Client: How does this nanobody sit on its target, the chemotaxis protein CheY from Oscillatoriales?

Target: MTNVLVVEDNLLNWKVFEKVLTKLGGFAAQLSEDVETIIEIVKANKADIILMDICLENSYYNGKPINGIEITKLLKANPHTAKVPIMLVTAIGTAKDSEHYMELSGADGFMGKPIVDHQVFISEIKSLIFAKE

Starting nanobody: QVQLQESGGGLVQAGGSLRLSCAASGSIISTNSMGWYRQAPGKQRELLASIFSLDITLYADSVKDRFTISRDNAKNTVYLQINSLKPEDTAVYYCNSYAYGRGSSEDDYWGQGTQVTVSS

Predicted structure:
């Protein structure tokens, strides 16, 4: 079964992601906002893709605040975690913003919030997973 | 070795404003996450504001509407605009630079601080 790790600190957003991922996508879904836990999950091969919310208000690493861009950079810089595909998820912005976010972070894909077309969302996830396999 | 130097502190009347600056001796301002902290006598150092990649910012609730963090990568400087100052804002203000490596805090740099004193 394909496992999706959702990095999100808003439980209402998580409930929407969980429902769409499990009911429409047929994925297993898990939630974390803790960098140490995220690393452990990825190293254990328990995540086939990460959905990374950029704006995290309660996420810390080594006692310092951290957001989804910085977590993505950290994961891509570590050879034990760099292979997992990461899709950035953020409030709707310009297409230019998405290219800049991906270039800076090393992320593999981008999806704006709110997720309006659930089929497109699932298709993009599958595309990123298939590209890595 | 990176050195951070704060400036712009001083004595100000309640309701006033100051702009604090943090200059770096290396080009770390553009690559690191930056933060402003303060410490009043006898209190723990507290986080006030952070600035991340793409100038994404985070503020402590206590200062959210009064303080603004920004940076100028060309000048290798981070700023903290502190408005509507109150006597309880009196503290030494510190700049911090931090990079997220392999879980290491080796890139955790602090300035020496600048005193802000707010008179009633």
């Amino acid at each position: 079964m394909t496992n999706v790790l959702v990095v999100e600190d808003n439980l209402l957003n998580w409930k929407v992601f969980e429902k769409v991922l499990t009911k429409l996508g047929g994925f297993a879904a898990q939630l974390s906002e803790d960098v140490e836990t995220i690393i452990e999950i990825v190293k254990a091969n328990k995540a086939d893709i990460i959905l990374m919310d950029i704006c995290l208000e309660n996420s810390y690493y080594n006692g310092k605040p951290i957001n989804g861009i910085e977590i993505t950079k950290l994961l891509k810089a570590n050879p034990h975690t760099a292979k997992v595909p990461i899709m950035l998820v953020t409030a709707i912005g310009t297409a230019k913003d998405s290219e800049h976010y991906m270039e800076l972070s090393g992320a593999d894909g981008f999806m704006g919030k709110p997720i309006v077309d659930h089929q497109v969302f699932i298709s993009e996830i599958k595309s990123l997973i298939f590209a890595k396999e | 070795q990176v050195q951070l130097q704060e400036s712009g502190g001083g004595l100000v009347q309640a309701g006033g404003s100051l702009r604090l600056s943090c200059a770096a001796s290396g080009s770390i301002i553009s690559t690191n996450s930056m933060g402003w902290y303060r410490q009043a006598p006898g209190k723990q150092r507290e986080l006030l504001a952070s600035i991340f990649s793409l100038d994404i910012t985070l503020y402590a609730d206590s200062v959210k509407d009064r303080f603004t963090i920004s940076r100028d990568n060309a000048k290798n400087t981070v700023y903290l605009q502190i408005n509507s100052l109150k006597p309880e804002d009196t503290a030494v203000y510190y700049c911090n630079s931090y990079a997220y490596g392999r879980g290491s805090s080796e890139d955790d740099y602090w300035g020496q601080g600048t005193q802000v004193t707010v008179s009633s």

Consultant: The structures and binding effects here are all computed, not measured. With each chain numbered sequentially, CDR2 residues F52, S53, L54 and L58 lie against target loops and helices. From CDR3, N96, Y98 and D108 surround target K64, while Y100 reaches target P65, I66 and E70.

Client: What does changing the nanobody by N96Q+Y98F+G103K do?

Consultant: It comes out far behind in the prediction, with no reliable pose. N96 hydrogen-bonds to target K64, Y98 rests against that lysine, and G103 grazes target N62. Any of the changes could be responsible.

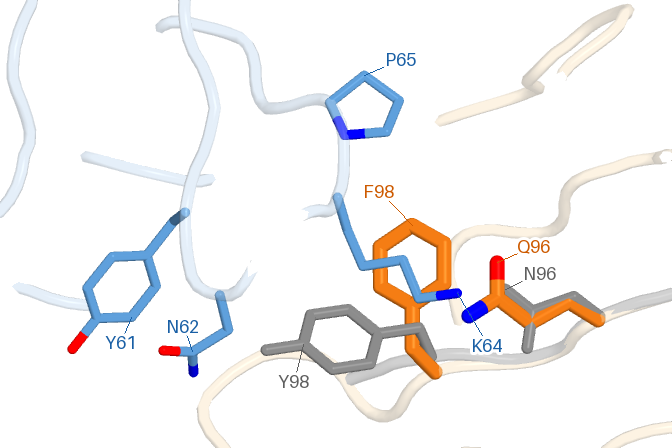
N96Q and Y98F overlaid on the earlier pose near target K64 and P65, with old side chains gray, new ones orange and target residues blue. Each close-up shows one of several predicted models, with close polar atoms joined by dashes; the text goes by what most predictions agree on, which may be fewer bonds.

Client: What about G101R?

Consultant: Predicted binding is much weaker, and the placement is uncertain. This CDR3 glycine only brushes target Y61, so a long, charged arginine may be hard to accommodate.

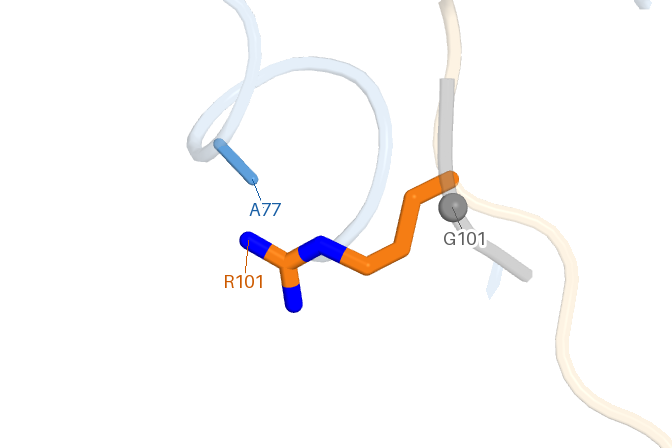
G101R overlaid on the earlier pose, with target A77.

Client: And S53E+Y100F?

Consultant: This candidate is predicted to bind more tightly and becomes the incumbent. S53 hydrogen-bonds to target E70 and K73; glutamate instead makes a salt bridge with K73 and touches target L104. F100 gives up tyrosine's hydrogen bond to the target P65 backbone but lies against target Y61, K64, I66, E70 and L74. Nanobody S33 also gains a hydrogen bond to E70.

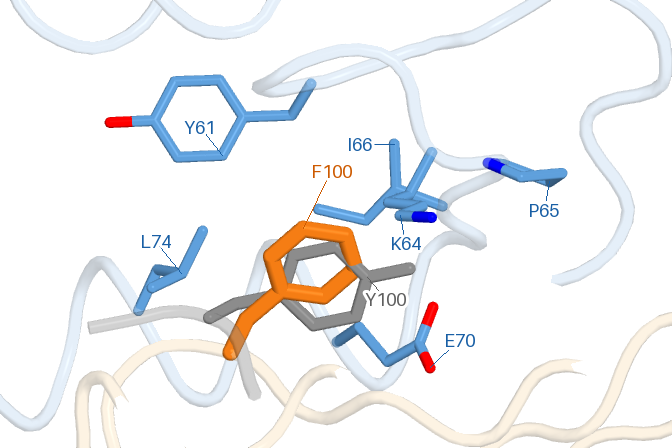
Y100F with target Y61, I66, E70 and L74.

Client: How does F52M+Y98F fare?

Consultant: The pair is predicted to impair binding. Methionine keeps target P65 and E70, exchanging N67 for I66. F98 loses a hydrogen bond that Y98 makes to the target P65 backbone, and N96 lets go of target K64. The two changes' effects cannot be separated.

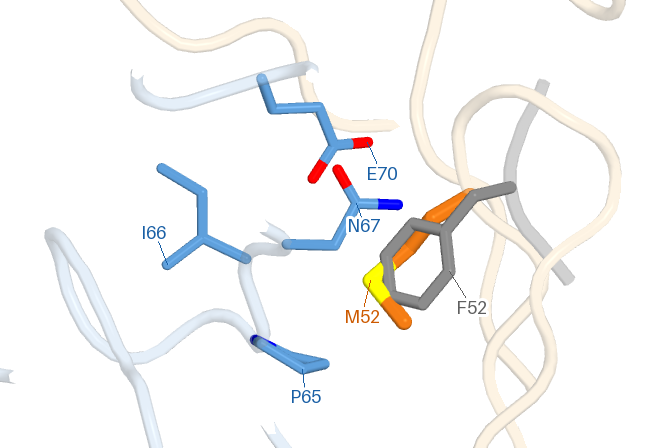
F52M with target P65, I66, N67 and E70.

Client: What happens with S50I+I56F+F100R?

Consultant: It falls far behind in the prediction, without a dependable pose. Two lightly engaged CDR2 residues grow, S50 near target P65 and I56 near target I69, while a well-packed ring gives way to a charge. Each could contribute.

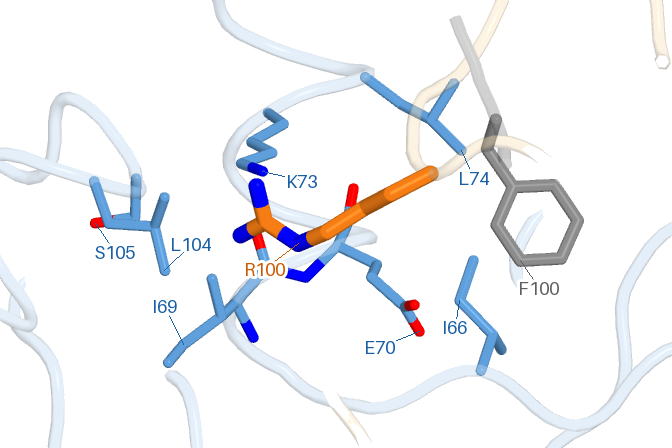
F100R overlaid on the earlier pose, with target I66, E70 and K73.

Client: And F100Y?

Consultant: Restoring tyrosine is predicted to weaken binding. It hydrogen-bonds to the backbone of target Y61, K64 and P65 but loses target L74. Burying a hydroxyl may cost more than those bonds repay, which suggests Y100F contributes to the earlier gain.

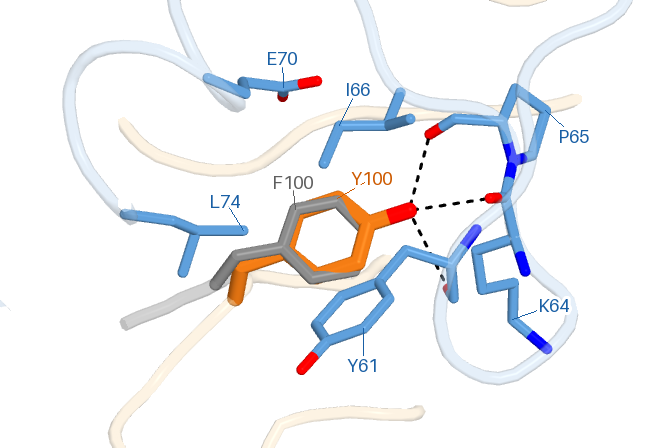
F100Y with target Y61, K64, P65 and L74.

Client: What about S33Y+F52L?

Consultant: This is predicted to impair binding severely, leaving no clear pose. In CDR1, a bulky ring replaces the serine bonded to target E70, while position 52 loses its ring against target P65, N67 and E70. Crowding or lost packing could explain it.

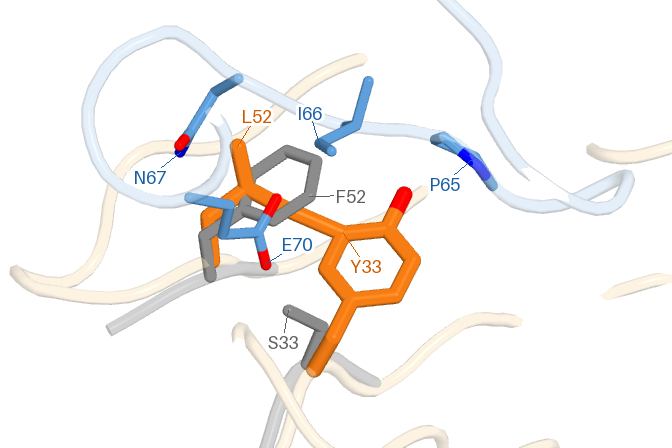
S33Y and F52L overlaid on the earlier pose, with target P65, N67 and E70.

Client: How about S33D+F52I+R102K?

Consultant: The incumbent stays ahead in the prediction. D33 replaces a hydrogen bond to target E70 with a nearby like charge, plausibly repelling it. I52 retains only target N67, and K102 just skims target A77, where arginine has no steady contact. No single change can be blamed.

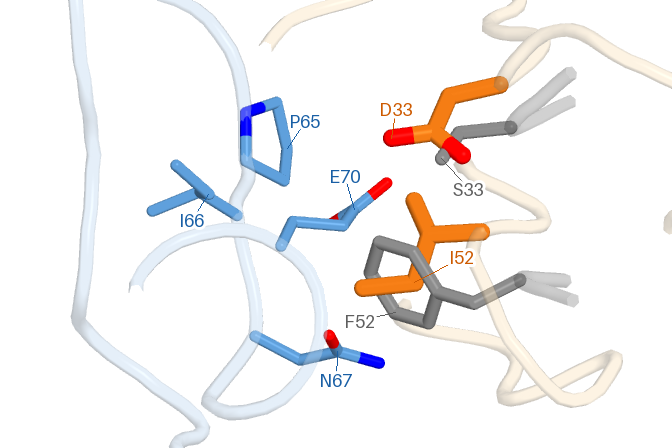
S33D and F52I with target N67 and E70.

Client: What does F100R do alone?

Consultant: It is predicted to bind far more weakly, with no settled pose. Phenylalanine's neighbors include target Y61, I66 and L74, an apolar surface that probably suits a charge poorly, despite target E70 nearby.

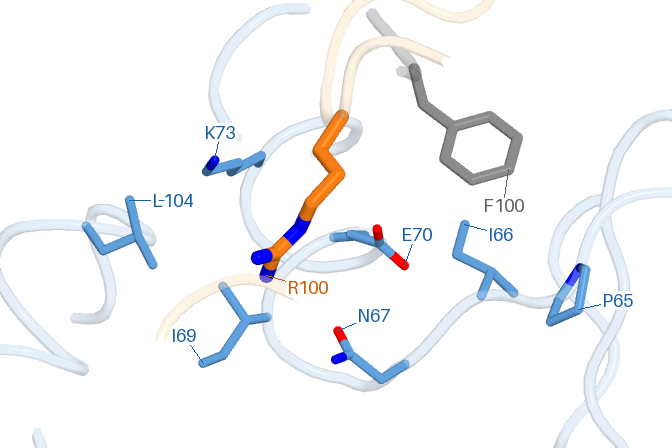
F100R overlaid on the earlier pose, with target I66, E70 and K73.

Client: And S33N+F52H+Y98F?

Consultant: This candidate comes out ahead in the prediction and is the new incumbent. N33 preserves the hydrogen bond to target E70, and H52 adds another while still resting against it. F98 stays on target K64 and P65 without tyrosine's backbone bond, and F100 loses target L74. Paired donors for E70 may explain the gain, though the credit belongs to the set.

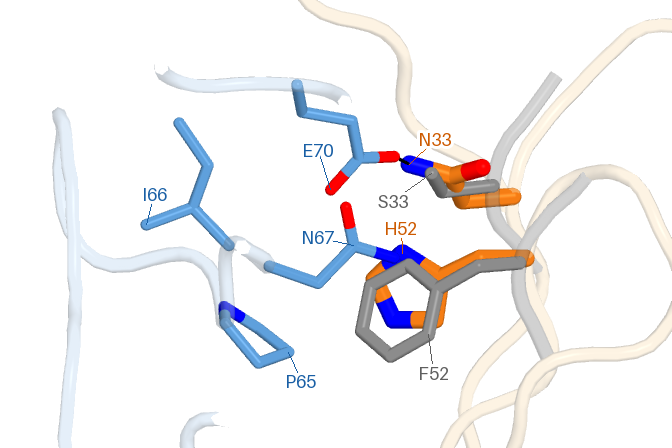
S33N and F52H with target P65 and E70.

Client: How does F100W compare?

Consultant: Tryptophan is predicted to impair binding. It adds a hydrogen bond to target E70 and keeps target Y61, K64 and I66, but loses P65. The larger ring may fit less well.

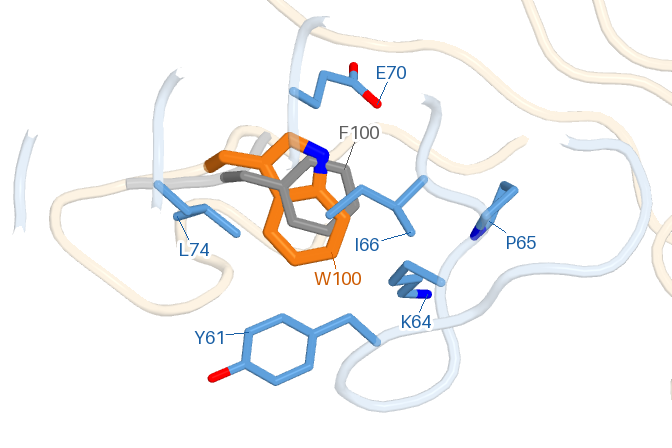
F100W with target Y61, P65, I66 and E70.

Client: What about L54A?

Consultant: It is predicted to improve binding, so it carries forward. Leucine presses against target helix residues H100, Y101 and L104, which alanine hardly reaches. The contacts do not explain the gain; perhaps leucine crowds that helix.

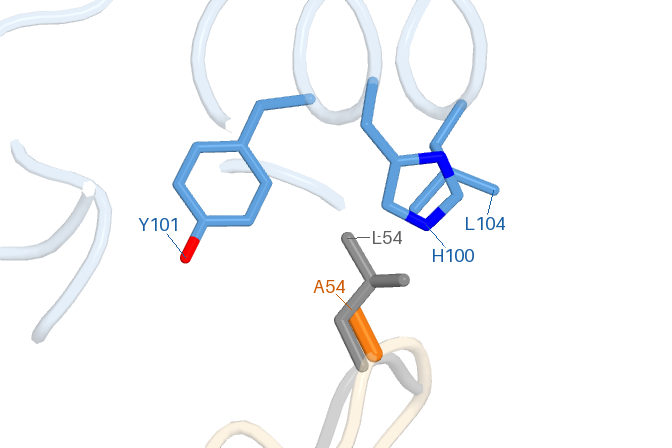
L54A with target H100, Y101 and L104.

Client: And N33D+H52I+E53S?

Consultant: Predicted binding is far weaker, and no convincing pose emerges. The changes remove both side chains donating hydrogen bonds to target E70, add a negative charge there and give up the salt bridge to target K73. Their individual costs are unknown.

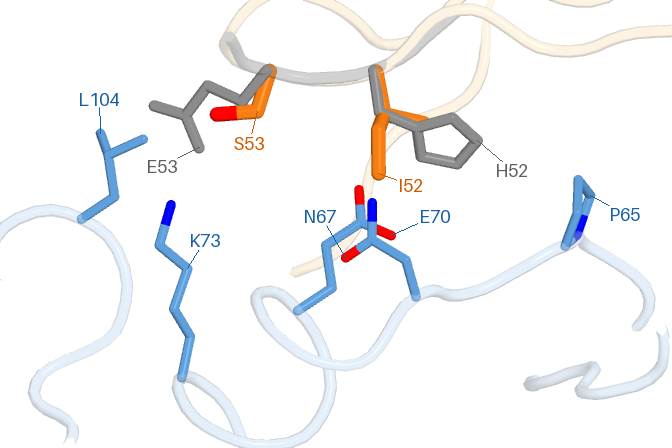
H52I and E53S overlaid on the earlier pose, with target E70 and K73.

Client: What happens with H52Y?

Consultant: It lands far behind in the prediction. Tyrosine bonds to the target P65 backbone and touches target N67, but abandons E70. N33 also loses its bond to E70, and N96 its bond to target K64, so the longer side chain seems to disturb both networks.

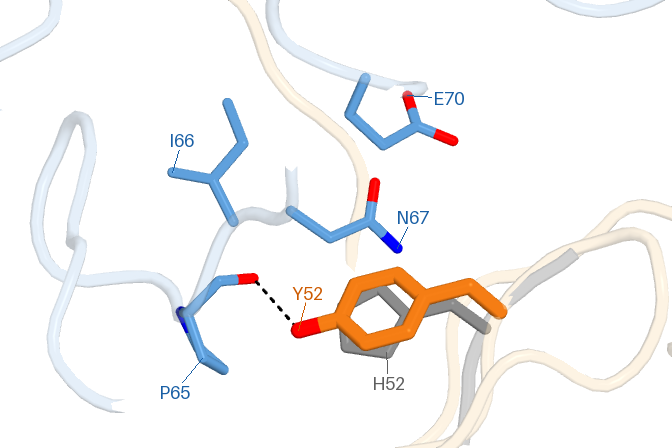
H52Y with target P65, N67 and E70.

Client: How about E53G?

Consultant: Predicted binding is about the same, and the incumbent stays. Glycine loses the salt bridge to target K73 and only grazes target L104, so that bridge apparently adds little here.

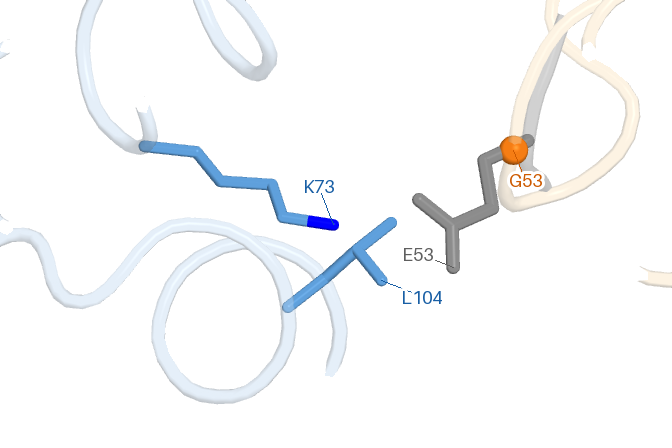
E53G with target K73 and L104.

Client: And F100L?

Consultant: Leucine is predicted to bind more weakly. It keeps target K64, I66 and E70 but misses Y61 and P65, while nanobody L58 and N96 lose target E57 and K64, respectively. Being apolar seems insufficient without the ring's reach.

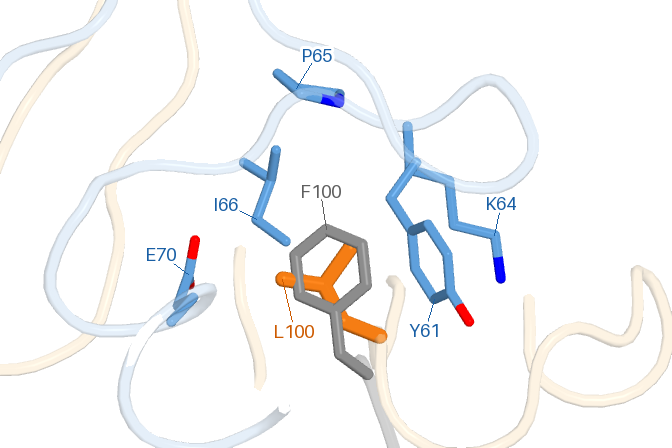
F100L with target Y61, K64, P65 and I66.

Client: What does G101N do?

Consultant: It comes out roughly level in the prediction and is not kept. Glycine brushes target L74, and asparagine brushes target K73. This position seems to tolerate a modest neutral side chain without benefiting.

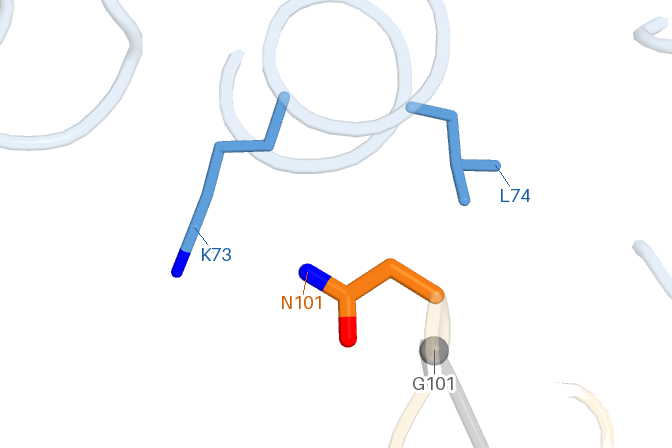
G101N with target K73 and L74.

Client: Which design is best overall?

Consultant: The incumbent, carrying S33N+F52H+S53E+L54A+Y98F+Y100F, is predicted to bind far more tightly than the start, with a confidently modelled interface.

Final nanobody: QVQLQESGGGLVQAGGSLRLSCAASGSIISTNNMGWYRQAPGKQRELLASIHEADITLYADSVKDRFTISRDNAKNTVYLQINSLKPEDTAVYYCNSFAFGRGSSEDDYWGQGTQVTVSS

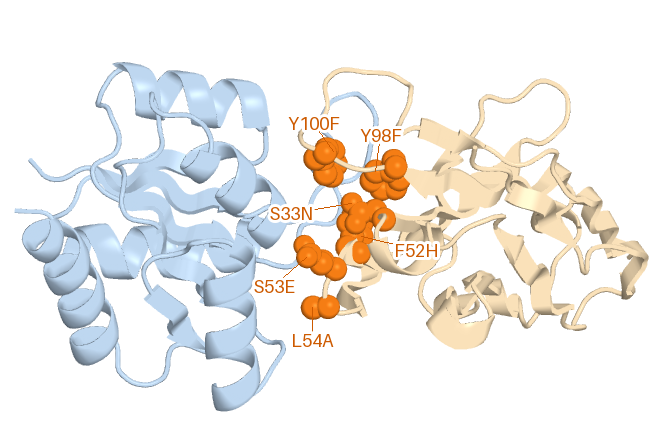
The final complex, with the target pale blue, the nanobody pale orange and side chains that differ from the start as orange spheres.

Client: What does this target want from a binder?

Consultant: The predictions favor neutral hydrogen-bond donors facing target E70, supplied by N33 and H52, and phenylalanine at nanobody position 100 against target Y61 and the K64–I66 loop. Target K64 is met by a hydrogen bond from N96, packing from F98 and a salt bridge from D108, though none is tested alone. Alanine is favored over leucine at nanobody position 54, while the E53 salt bridge looks optional.

On the nanobody, the predictions argue against tyrosine at 52, arginine at 101, and tyrosine, tryptophan, leucine or especially arginine at 100. Aspartate or tyrosine at 33 and aliphatic side chains at 52 also look unfavorable, but only combined changes support that. Extra hydrogen bonds or bulk do not by themselves bring tighter predicted binding.